The starting design is a 64-residue minibinder that rests two helices against its target, a bacterial NIF system FeS cluster assembly NifU N-terminal domain-containing protein. Every structure and change in binding described here is computed, not measured.

Target sequence: MSDYKDIIIDHYKNPRNFGSLDDADINMDESNASCGDMIQIQVKIGTRKEPGLPRSVRNEDEVIKEMKWRGVGCAISTAAASMLSEKIVGMSKKELEDFGENGIVEMLGGEVNAGRMKCATLAFRGLLKIFETHE

Starting design: PLEGFPPSLSWAEKFDVYAYFHERAQLARPVPDDPDDAFLFRVAREEFERHRPRLERLVARAFA

Computed backbone of the complex, before any changes:
């Protein structure tokens, strides 16, 4: 925690990609019902530019091109959303799934206690749902 | 959560009003015992106070 305190505080005080995205392809809300924390995520979806690949491969490689978000939560949930908003640009659904909750824990310095895990994963859970609703 | 707010507010303003009341309630709780949680709580309180004047003006306008 101490080695990552400055990073977490920076992302909390200066959240990256915070705000709204005009003409977003997808809007996704996610919440922790028990405490009222919530996030809205807005993304634009695109494809990787790999000419010559079959169309079905290109469809499976839909990627996040841009993300904006707004959140209500603790410092951990805010910092996680901020850091994740930078890491996910260019990721497909499979890459996001492979990043996983372990990726969230590592991103936050490797120590997230059980009581903080819901906060830490709020944005990640919202992002996973984006690919479920986009065809 | 935002559907009960005055229709004169933009989406972003409705979010800010919700966030104000949510954060105010969270920060009214006792400072946590865990040193790392207590540190983050105090940082959150500091940030809330930095934004409080703007947010309270918004709330006052929204519910005047």

The binder's first helix lies across the target's strands. Its Trp11, Phe15 and Asp16 gather around target Arg70, while Tyr18, Ala19 and His22 meet target Val72. Binder Pro1, in the leading loop, touches target Met38. The second helix faces the target's helices, where binder Phe39, Leu40, Val43, Ala44 and Glu47 cover a surface that includes target Ile9, Tyr12, Ala75 and Ile76. Binder Asp36 and Asp37 form salt bridges with target Lys5 and Arg116, respectively.

Each round edits the parent sequence, meaning the best-ranked binder so far.

## Round 1: position 47

The edit p.Glu47Ile replaces a second-helix glutamate lying against target Tyr12 and Lys13. Introduced into this binder, it is predicted to be neutral for binding, and it is not kept. Isoleucine touches the same residues, which suggests that the negative charge contributes little here.

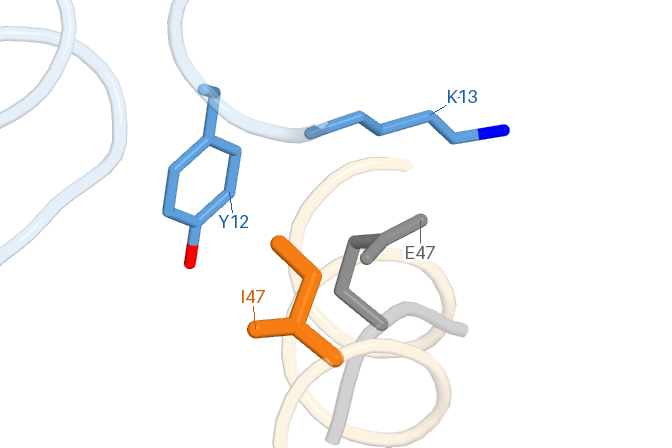
The p.Glu47Ile edit beside target Tyr12 and Lys13, with the old side chain gray, the new one orange and target residues blue. Here and below, any dashes link polar atoms that lie close in one sampled model; the description keeps to bonds found in a majority of the models.

## Round 2: position 36

Here p.Asp36Glu lengthens the acid paired with target Lys5. Relative to the parent sequence, the modelled interaction is neither stronger nor weaker, so aspartate stays. Glutamate gives up the salt bridge and touches target Met1, apparently an even trade.

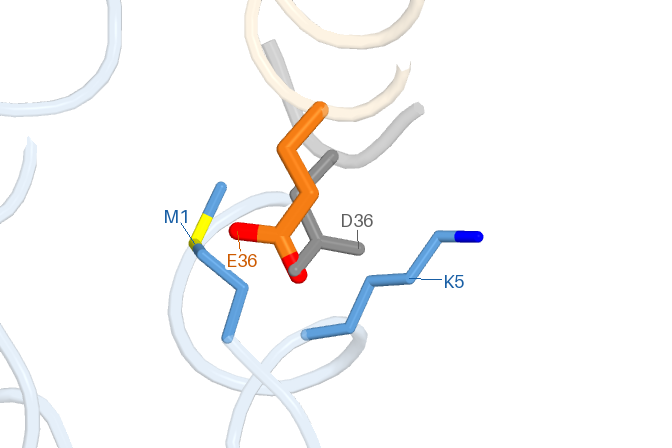
The p.Asp36Glu edit with target Met1 and Lys5.

## Round 3: positions 2 and 39

The edit p.Leu2Glu charges a loop residue that grazes target Met38, and p.Phe39Trp enlarges the ring against target Lys5 and Ile9. Logged against the parent sequence, the pair is predicted to be worse and is dropped. The variant cannot be placed reliably on the target, so contacts cannot show which edit is responsible.

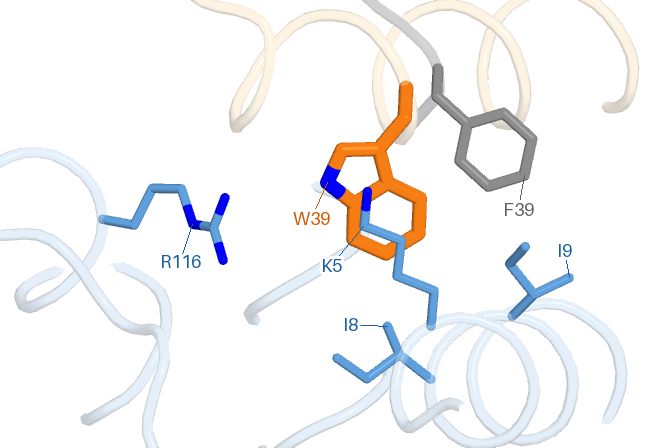
The p.Phe39Trp edit with target Lys5, Ile8, Ile9 and Arg116.

## Round 4: positions 22 and 39

This round combines p.His22Tyr and p.Phe39Gln. The histidine touches target Gly36 and Val72 and hydrogen-bonds to the Cys35 backbone, while the phenylalanine rests on target Lys5 and Ile9. On this target, the pair is computed to be a probable improvement, and both edits enter the parent sequence.

Tyr22 extends its contact to target Asp37 and Gly73, exchanging the old hydrogen bond for bonds to that aspartate and the target Cys74 backbone. Gln39 keeps its neighbours and adds a hydrogen bond to target Lys5. Either edit could account for the gain.

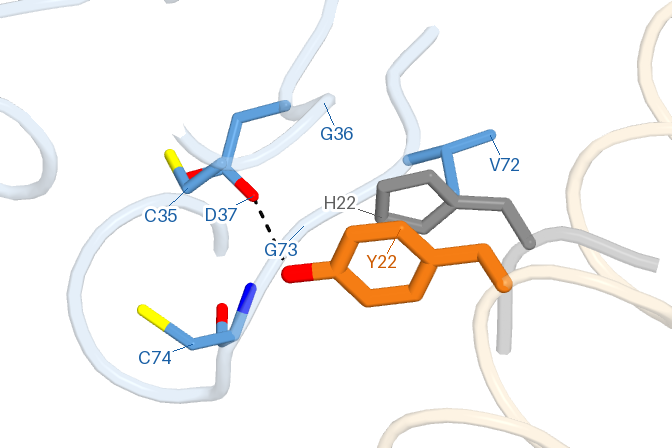
The p.His22Tyr edit with target Cys35, Gly36, Asp37, Val72, Gly73 and Cys74.

## Round 5: position 43

The edit p.Val43Ala trims a side chain that meets target Ile9, Tyr12 and Lys13. Carrying it, the binder is expected to bind worse than the parent sequence, so valine stays. No dependable complex emerges, but alanine plausibly covers too little of this largely nonpolar patch.

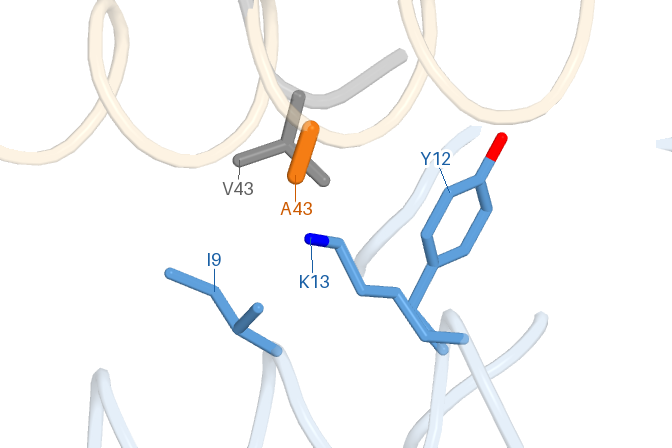
The p.Val43Ala edit with target Ile9, Tyr12 and Lys13.

## Round 6: position 1

With p.Pro1Trp, a large aromatic replaces the terminal proline touching target Met38. In this binder, the edit is a neutral change for predicted binding and is not retained. Tryptophan reaches target Asp29 as well as Met38, but binder Leu2 loses target Met38 and binder Phe15 loses target Val72. The gains and losses may cancel.

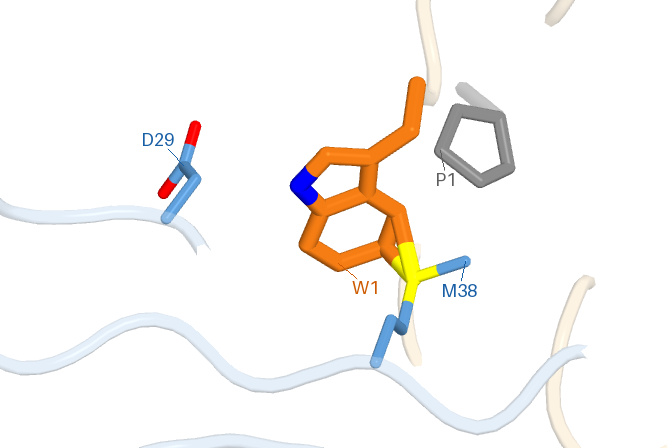
The p.Pro1Trp edit with target Asp29 and Met38.

## Round 7: positions 43 and 44

The edits p.Val43Trp and p.Ala44Tyr put aromatics at adjacent sites on target Tyr12, where the valine also meets target Ile9 and Lys13. Relative to the parent sequence, they make the predicted interaction far weaker and are discarded. The binder's placement becomes uncertain. Crowding between the helices is a reasonable guess, though neither edit can be singled out.

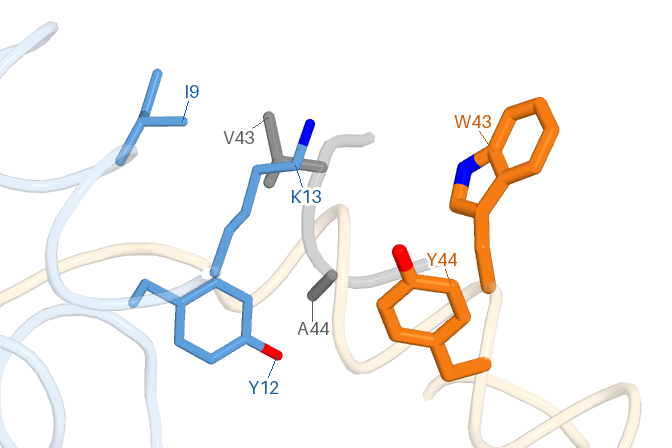
The p.Val43Trp and p.Ala44Tyr edits laid onto the parent's pose, with target Ile9, Tyr12 and Lys13.

## Round 8: positions 36 and 40

Here p.Asp36Asn neutralizes an acid that pairs with target Lys5, touches Met1 and lies near the target's like-charged Glu111. Alongside it, p.Leu40Glu replaces a leucine against target Ile9, Ala75 and Ile76. The computed comparison with the parent sequence reads far worse, and neither edit is kept.

There is no trustworthy geometry to inspect. Burying a carboxylate among nonpolar residues is probably costly, and the lost charge at binder position 36 may also matter.

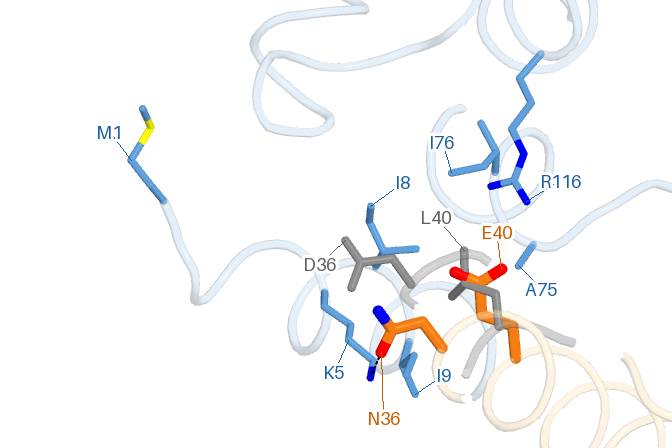
The p.Asp36Asn and p.Leu40Glu edits with target Met1, Lys5, Ile8, Ile9, Ala75, Ile76 and Arg116.

## Round 9: position 44

The edit p.Ala44Arg swaps a methyl group against target Tyr12 for a long, positive side chain. The prediction on this target is a probable impairment, so alanine stays. Arginine keeps the Tyr12 contact and hydrogen-bonds to the target Gly73 backbone, and binder Asp16 gains a salt bridge with target Arg70. However, binder Tyr22 loses its packing against target Asp37 and its bond to the Cys74 backbone. Bulk here may unsettle the neighbouring helix's fit.

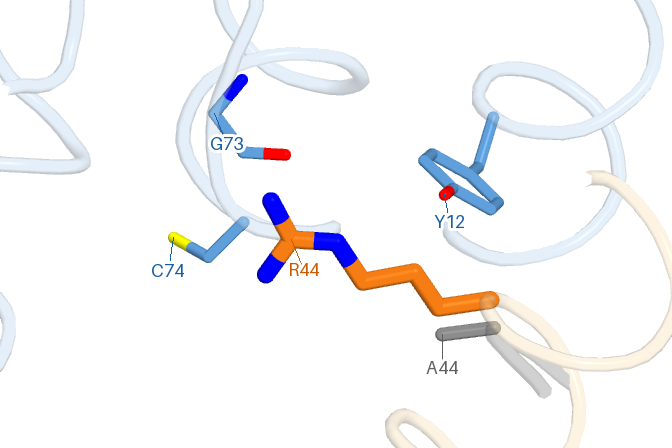
The p.Ala44Arg edit with target Tyr12, Gly73 and Cys74.

## Round 10: positions 23 and 40

This round pairs p.Glu23Leu, at a residue skimming target Tyr12 and Gly73, with p.Leu40Tyr, at the leucine on target Ile9, Ala75 and Ile76. Carrying both, the binder is predicted to bind like the parent sequence, which stands.

Leu23 meets target Val72, and Tyr40 adds target Lys5 and Ile8 to the leucine's contacts. Binder Tyr22 again loses its packing against target Asp37 and its bond to Cys74, perhaps offsetting the added surface.

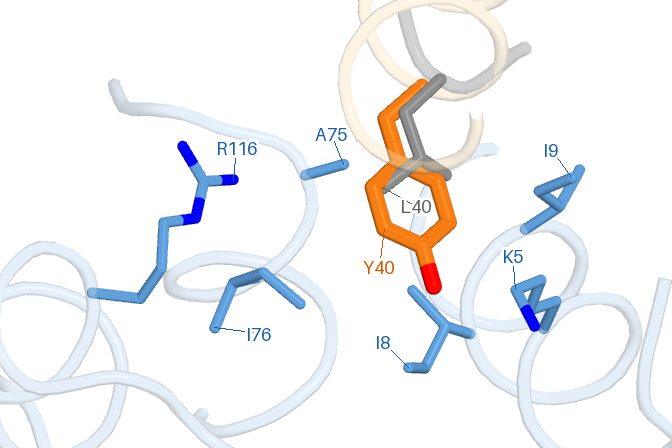
The p.Leu40Tyr edit with target Lys5, Ile8, Ile9, Ala75, Ile76 and Arg116.

## Round 11: positions 22 and 44

The edit p.Tyr22Met removes the phenol bonded to target Asp37 and Cys74, while p.Ala44Leu enlarges the residue on target Tyr12. Introduced together, they are a large setback for predicted binding and are dropped. The complex is too uncertain to read. Methionine cannot reproduce the hydroxyl's hydrogen bonding and leucine may crowd its site, so both could contribute.

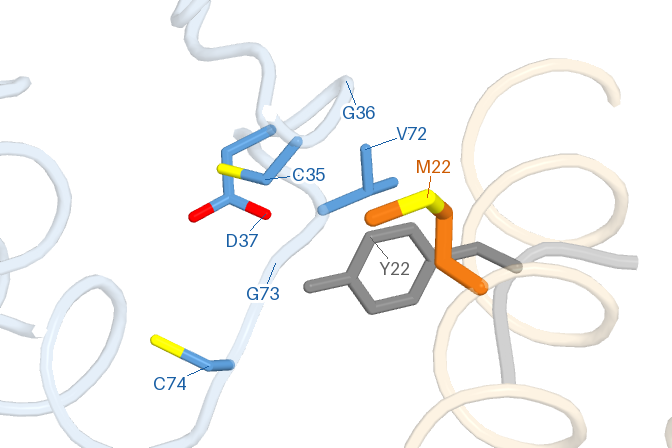
The p.Tyr22Met edit with target Cys35, Gly36, Asp37, Val72, Gly73 and Cys74.

## Round 12: position 37

With p.Asp37Glu, the binder acid paired with target Arg116 grows by one methylene. Relative to the parent sequence, the edit makes the modelled interaction stronger, and it is carried forward. Glutamate keeps the salt bridge and adds a hydrogen bond to target Asn113, so its longer reach is the likely benefit. Elsewhere, binder Trp11 gains a hydrogen bond to target Gln40 and loses contact with target Arg70.

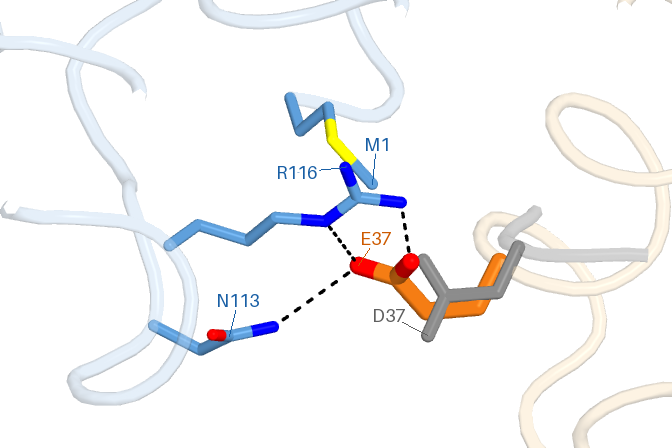
The p.Asp37Glu edit with target Met1, Asn113 and Arg116.

## Round 13: position 37

The edit p.Glu37Phe puts an aromatic ring in place of the glutamate engaging target Asn113 and Arg116. Logged against the parent sequence, the prediction is far worse, and glutamate stays. No reliable binding arrangement is found. Phenylalanine can supply neither the salt bridge nor the hydrogen bond, which suggests that this polar site calls for an acid.

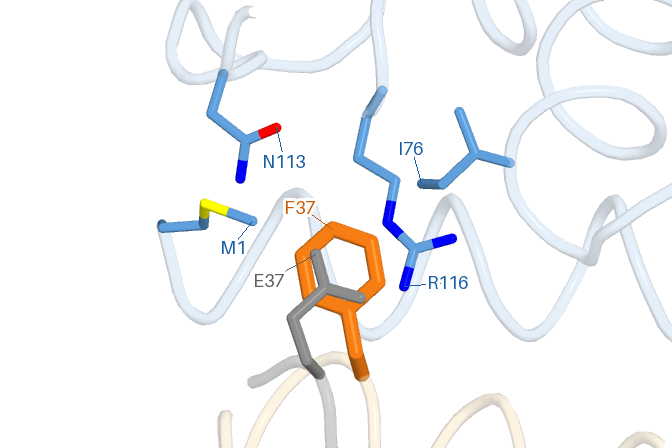
The p.Glu37Phe edit with target Met1, Ile76, Asn113 and Arg116.

## Round 14: positions 22 and 44

Here p.Tyr22Asn shortens the residue spanning target Asp37 and Cys74, and p.Ala44Met lengthens the one on target Tyr12. On this target, the pair is modelled as a probable impairment and is not kept.

Asn22 retains only the contacts with target Gly36 and Val72, while Met44 adds target Cys74 and Ala75. The lost tyrosine hydrogen bonds may explain the decline, but their effect cannot be separated from that of methionine's bulk.

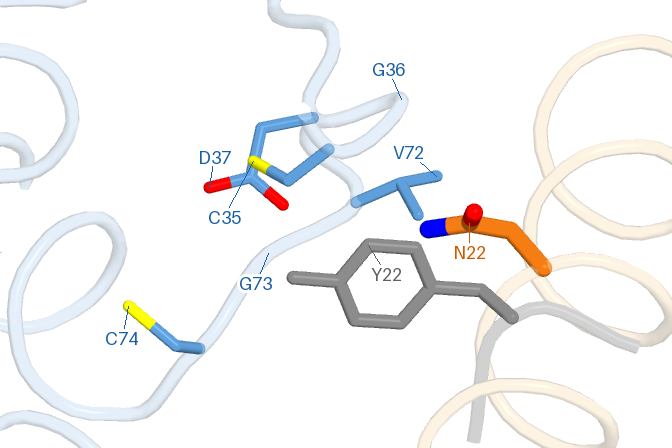
The p.Tyr22Asn edit with target Cys35, Gly36, Asp37, Val72, Gly73 and Cys74.

## Round 15: position 11

The edit p.Trp11Ile replaces a first-helix tryptophan that leans on target Gln40 and hydrogen-bonds to it. Carrying this edit, the binder is predicted to bind better than the parent sequence and takes its place.

Isoleucine only brushes target Ser20, Gln40 and Arg70, while binder Phe15 gains contact with target Gln40. The smaller neighbour may let that phenylalanine settle, although the contacts do not fully explain the gain.

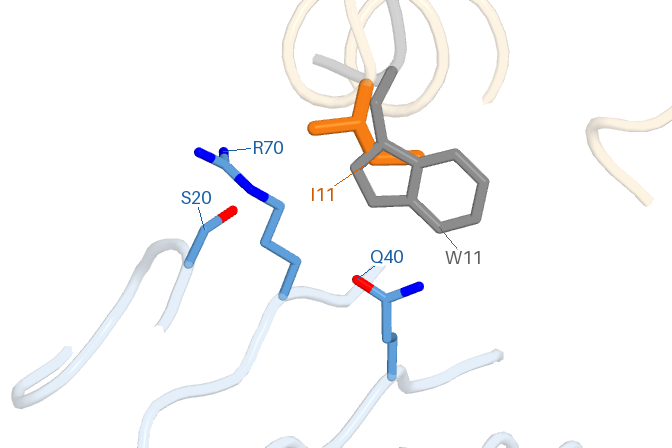
The p.Trp11Ile edit with target Ser20, Gln40 and Arg70.

## Round 16: positions 1 and 44

This round combines p.Pro1Ile, at the contact with target Met38, and p.Ala44Tyr, at the contact with target Tyr12. Introduced into this binder, the pair is a setback for computed binding and is set aside.

Ile1 still meets target Met38. Tyr44 adds target Cys74 and Ala75 and bonds to the Gly73 backbone, but binder Tyr22 loses its bond to target Cys74. The resemblance to round 9 points toward position 44, without ruling out a cost at position 1.

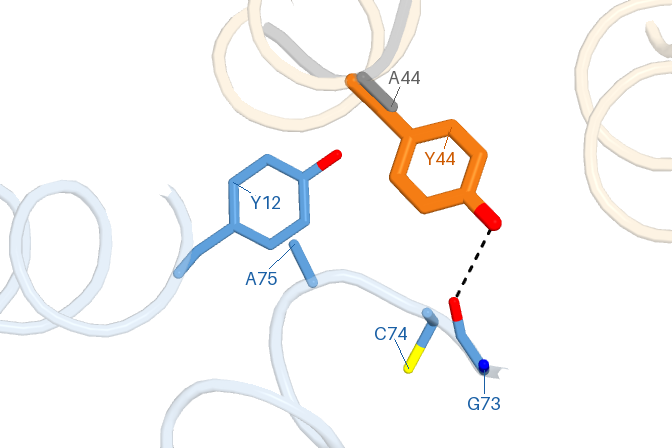
The p.Ala44Tyr edit with target Tyr12, Gly73, Cys74 and Ala75.

## Round 17: positions 15 and 43

The edits p.Phe15Trp and p.Val43Trp enlarge a residue on each helix. The phenylalanine sits among target Met38, Gln40, Arg70 and Gly71, and the valine against target Ile9 and Tyr12. Relative to the parent sequence, the expected interaction is far weaker, and both edits are dropped. The model cannot settle on a placement, possibly because one or both sites are overfilled.

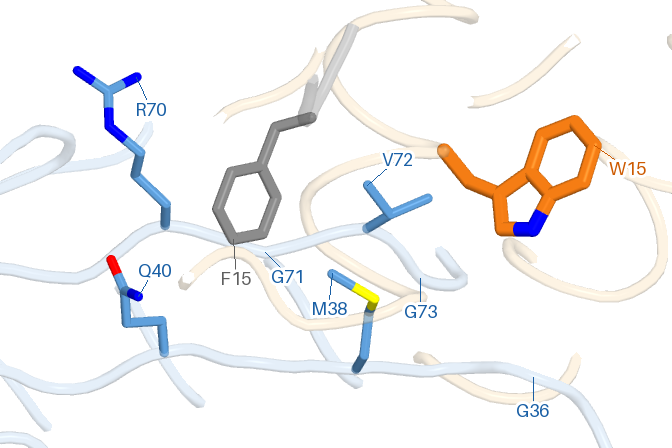
The p.Phe15Trp edit laid onto the parent's pose, with target Gly36, Met38, Gln40, Arg70, Gly71, Val72 and Gly73.

## Round 18: position 18

With p.Tyr18Asn, a short amide replaces a ring that covers target Met38 and Val72 and hydrogen-bonds to the Gly36 backbone. Against the parent sequence, the prediction reads worse, so tyrosine stays. Asparagine hardly reaches either side chain and makes no such bond, and binder Pro1 and Leu2 also lose target Met38. The tyrosine seems to support its neighbours' contacts as well as its own.

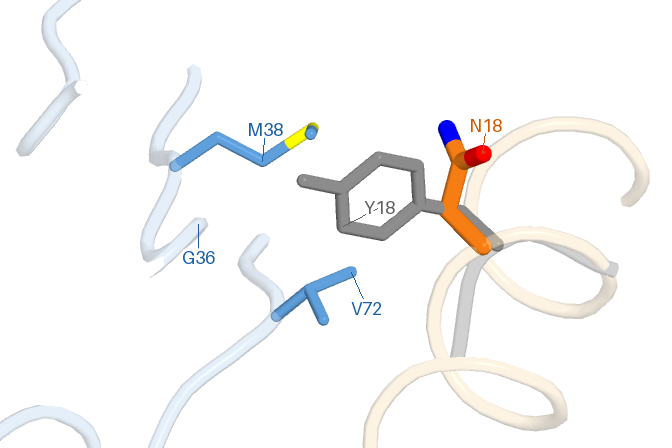
The p.Tyr18Asn edit with target Gly36, Met38 and Val72.

## Round 19: position 15

Now p.Phe15Trp comes alone, at the ring among target Met38, Gln40, Arg70 and Gly71. On this target, it is computed to be a probable impairment and is not kept. Tryptophan trades target Gln40 for Val72, and binder Leu2 loses target Met38, suggesting a poorer fit for the larger ring. The decline is smaller than in round 17, which implies that p.Val43Trp adds its own penalty there.

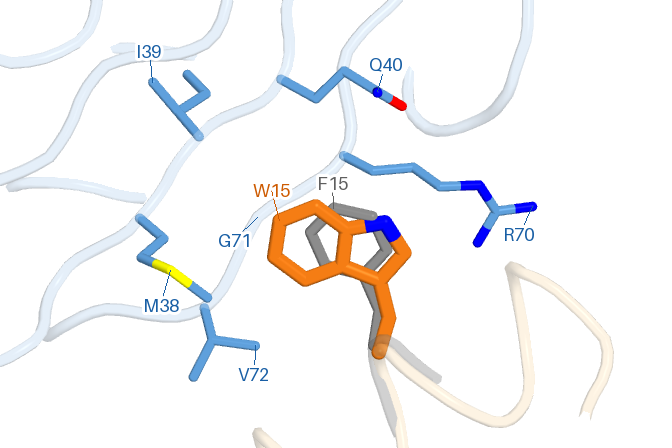
The p.Phe15Trp edit with target Met38, Ile39, Gln40, Arg70, Gly71 and Val72.

## The resulting design

The best design overall carries p.Trp11Ile, p.His22Tyr, p.Asp37Glu and p.Phe39Gln. It is predicted to bind far better than the starting design, and its interface is modelled with confidence.

Final sequence: PLEGFPPSLSIAEKFDVYAYFYERAQLARPVPDDPDEAQLFRVAREEFERHRPRLERLVARAFA

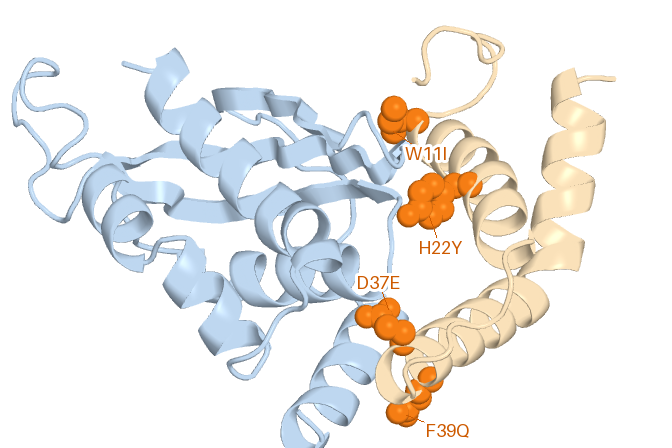
The whole final complex, with the target pale blue, the binder pale orange and side chains that differ from the start as orange spheres.

## What this target wants

On the binder's first helix, the predictions favor phenylalanine at 15 and tyrosines at 18 and 22. These rings cover the surface around target Met38 and Val72, and the tyrosines also hydrogen-bond to the target backbone, although every comparison at 22 includes a second edit. At 11, a lightly engaged isoleucine ranks above tryptophan.

On the second helix, they favor an acid at 37, preferably glutamate, facing target Arg116. Valine at 43 and alanine at 44 suit the surface around target Tyr12. Glutamine at 39 beside target Lys5 and an uncharged, largely hydrophobic residue at 40 also appear suitable, on evidence from paired edits only. Either acid serves at 36, and positions 1 and 47 show some latitude.

The predictions argue against shortening the tyrosines, enlarging Phe15, replacing the acid at 37 with a nonpolar ring, or making position 43 much smaller or larger. They also disfavor bulk at 44. Every variant with a larger residue there ranks lower, even when that residue makes new contacts with the target.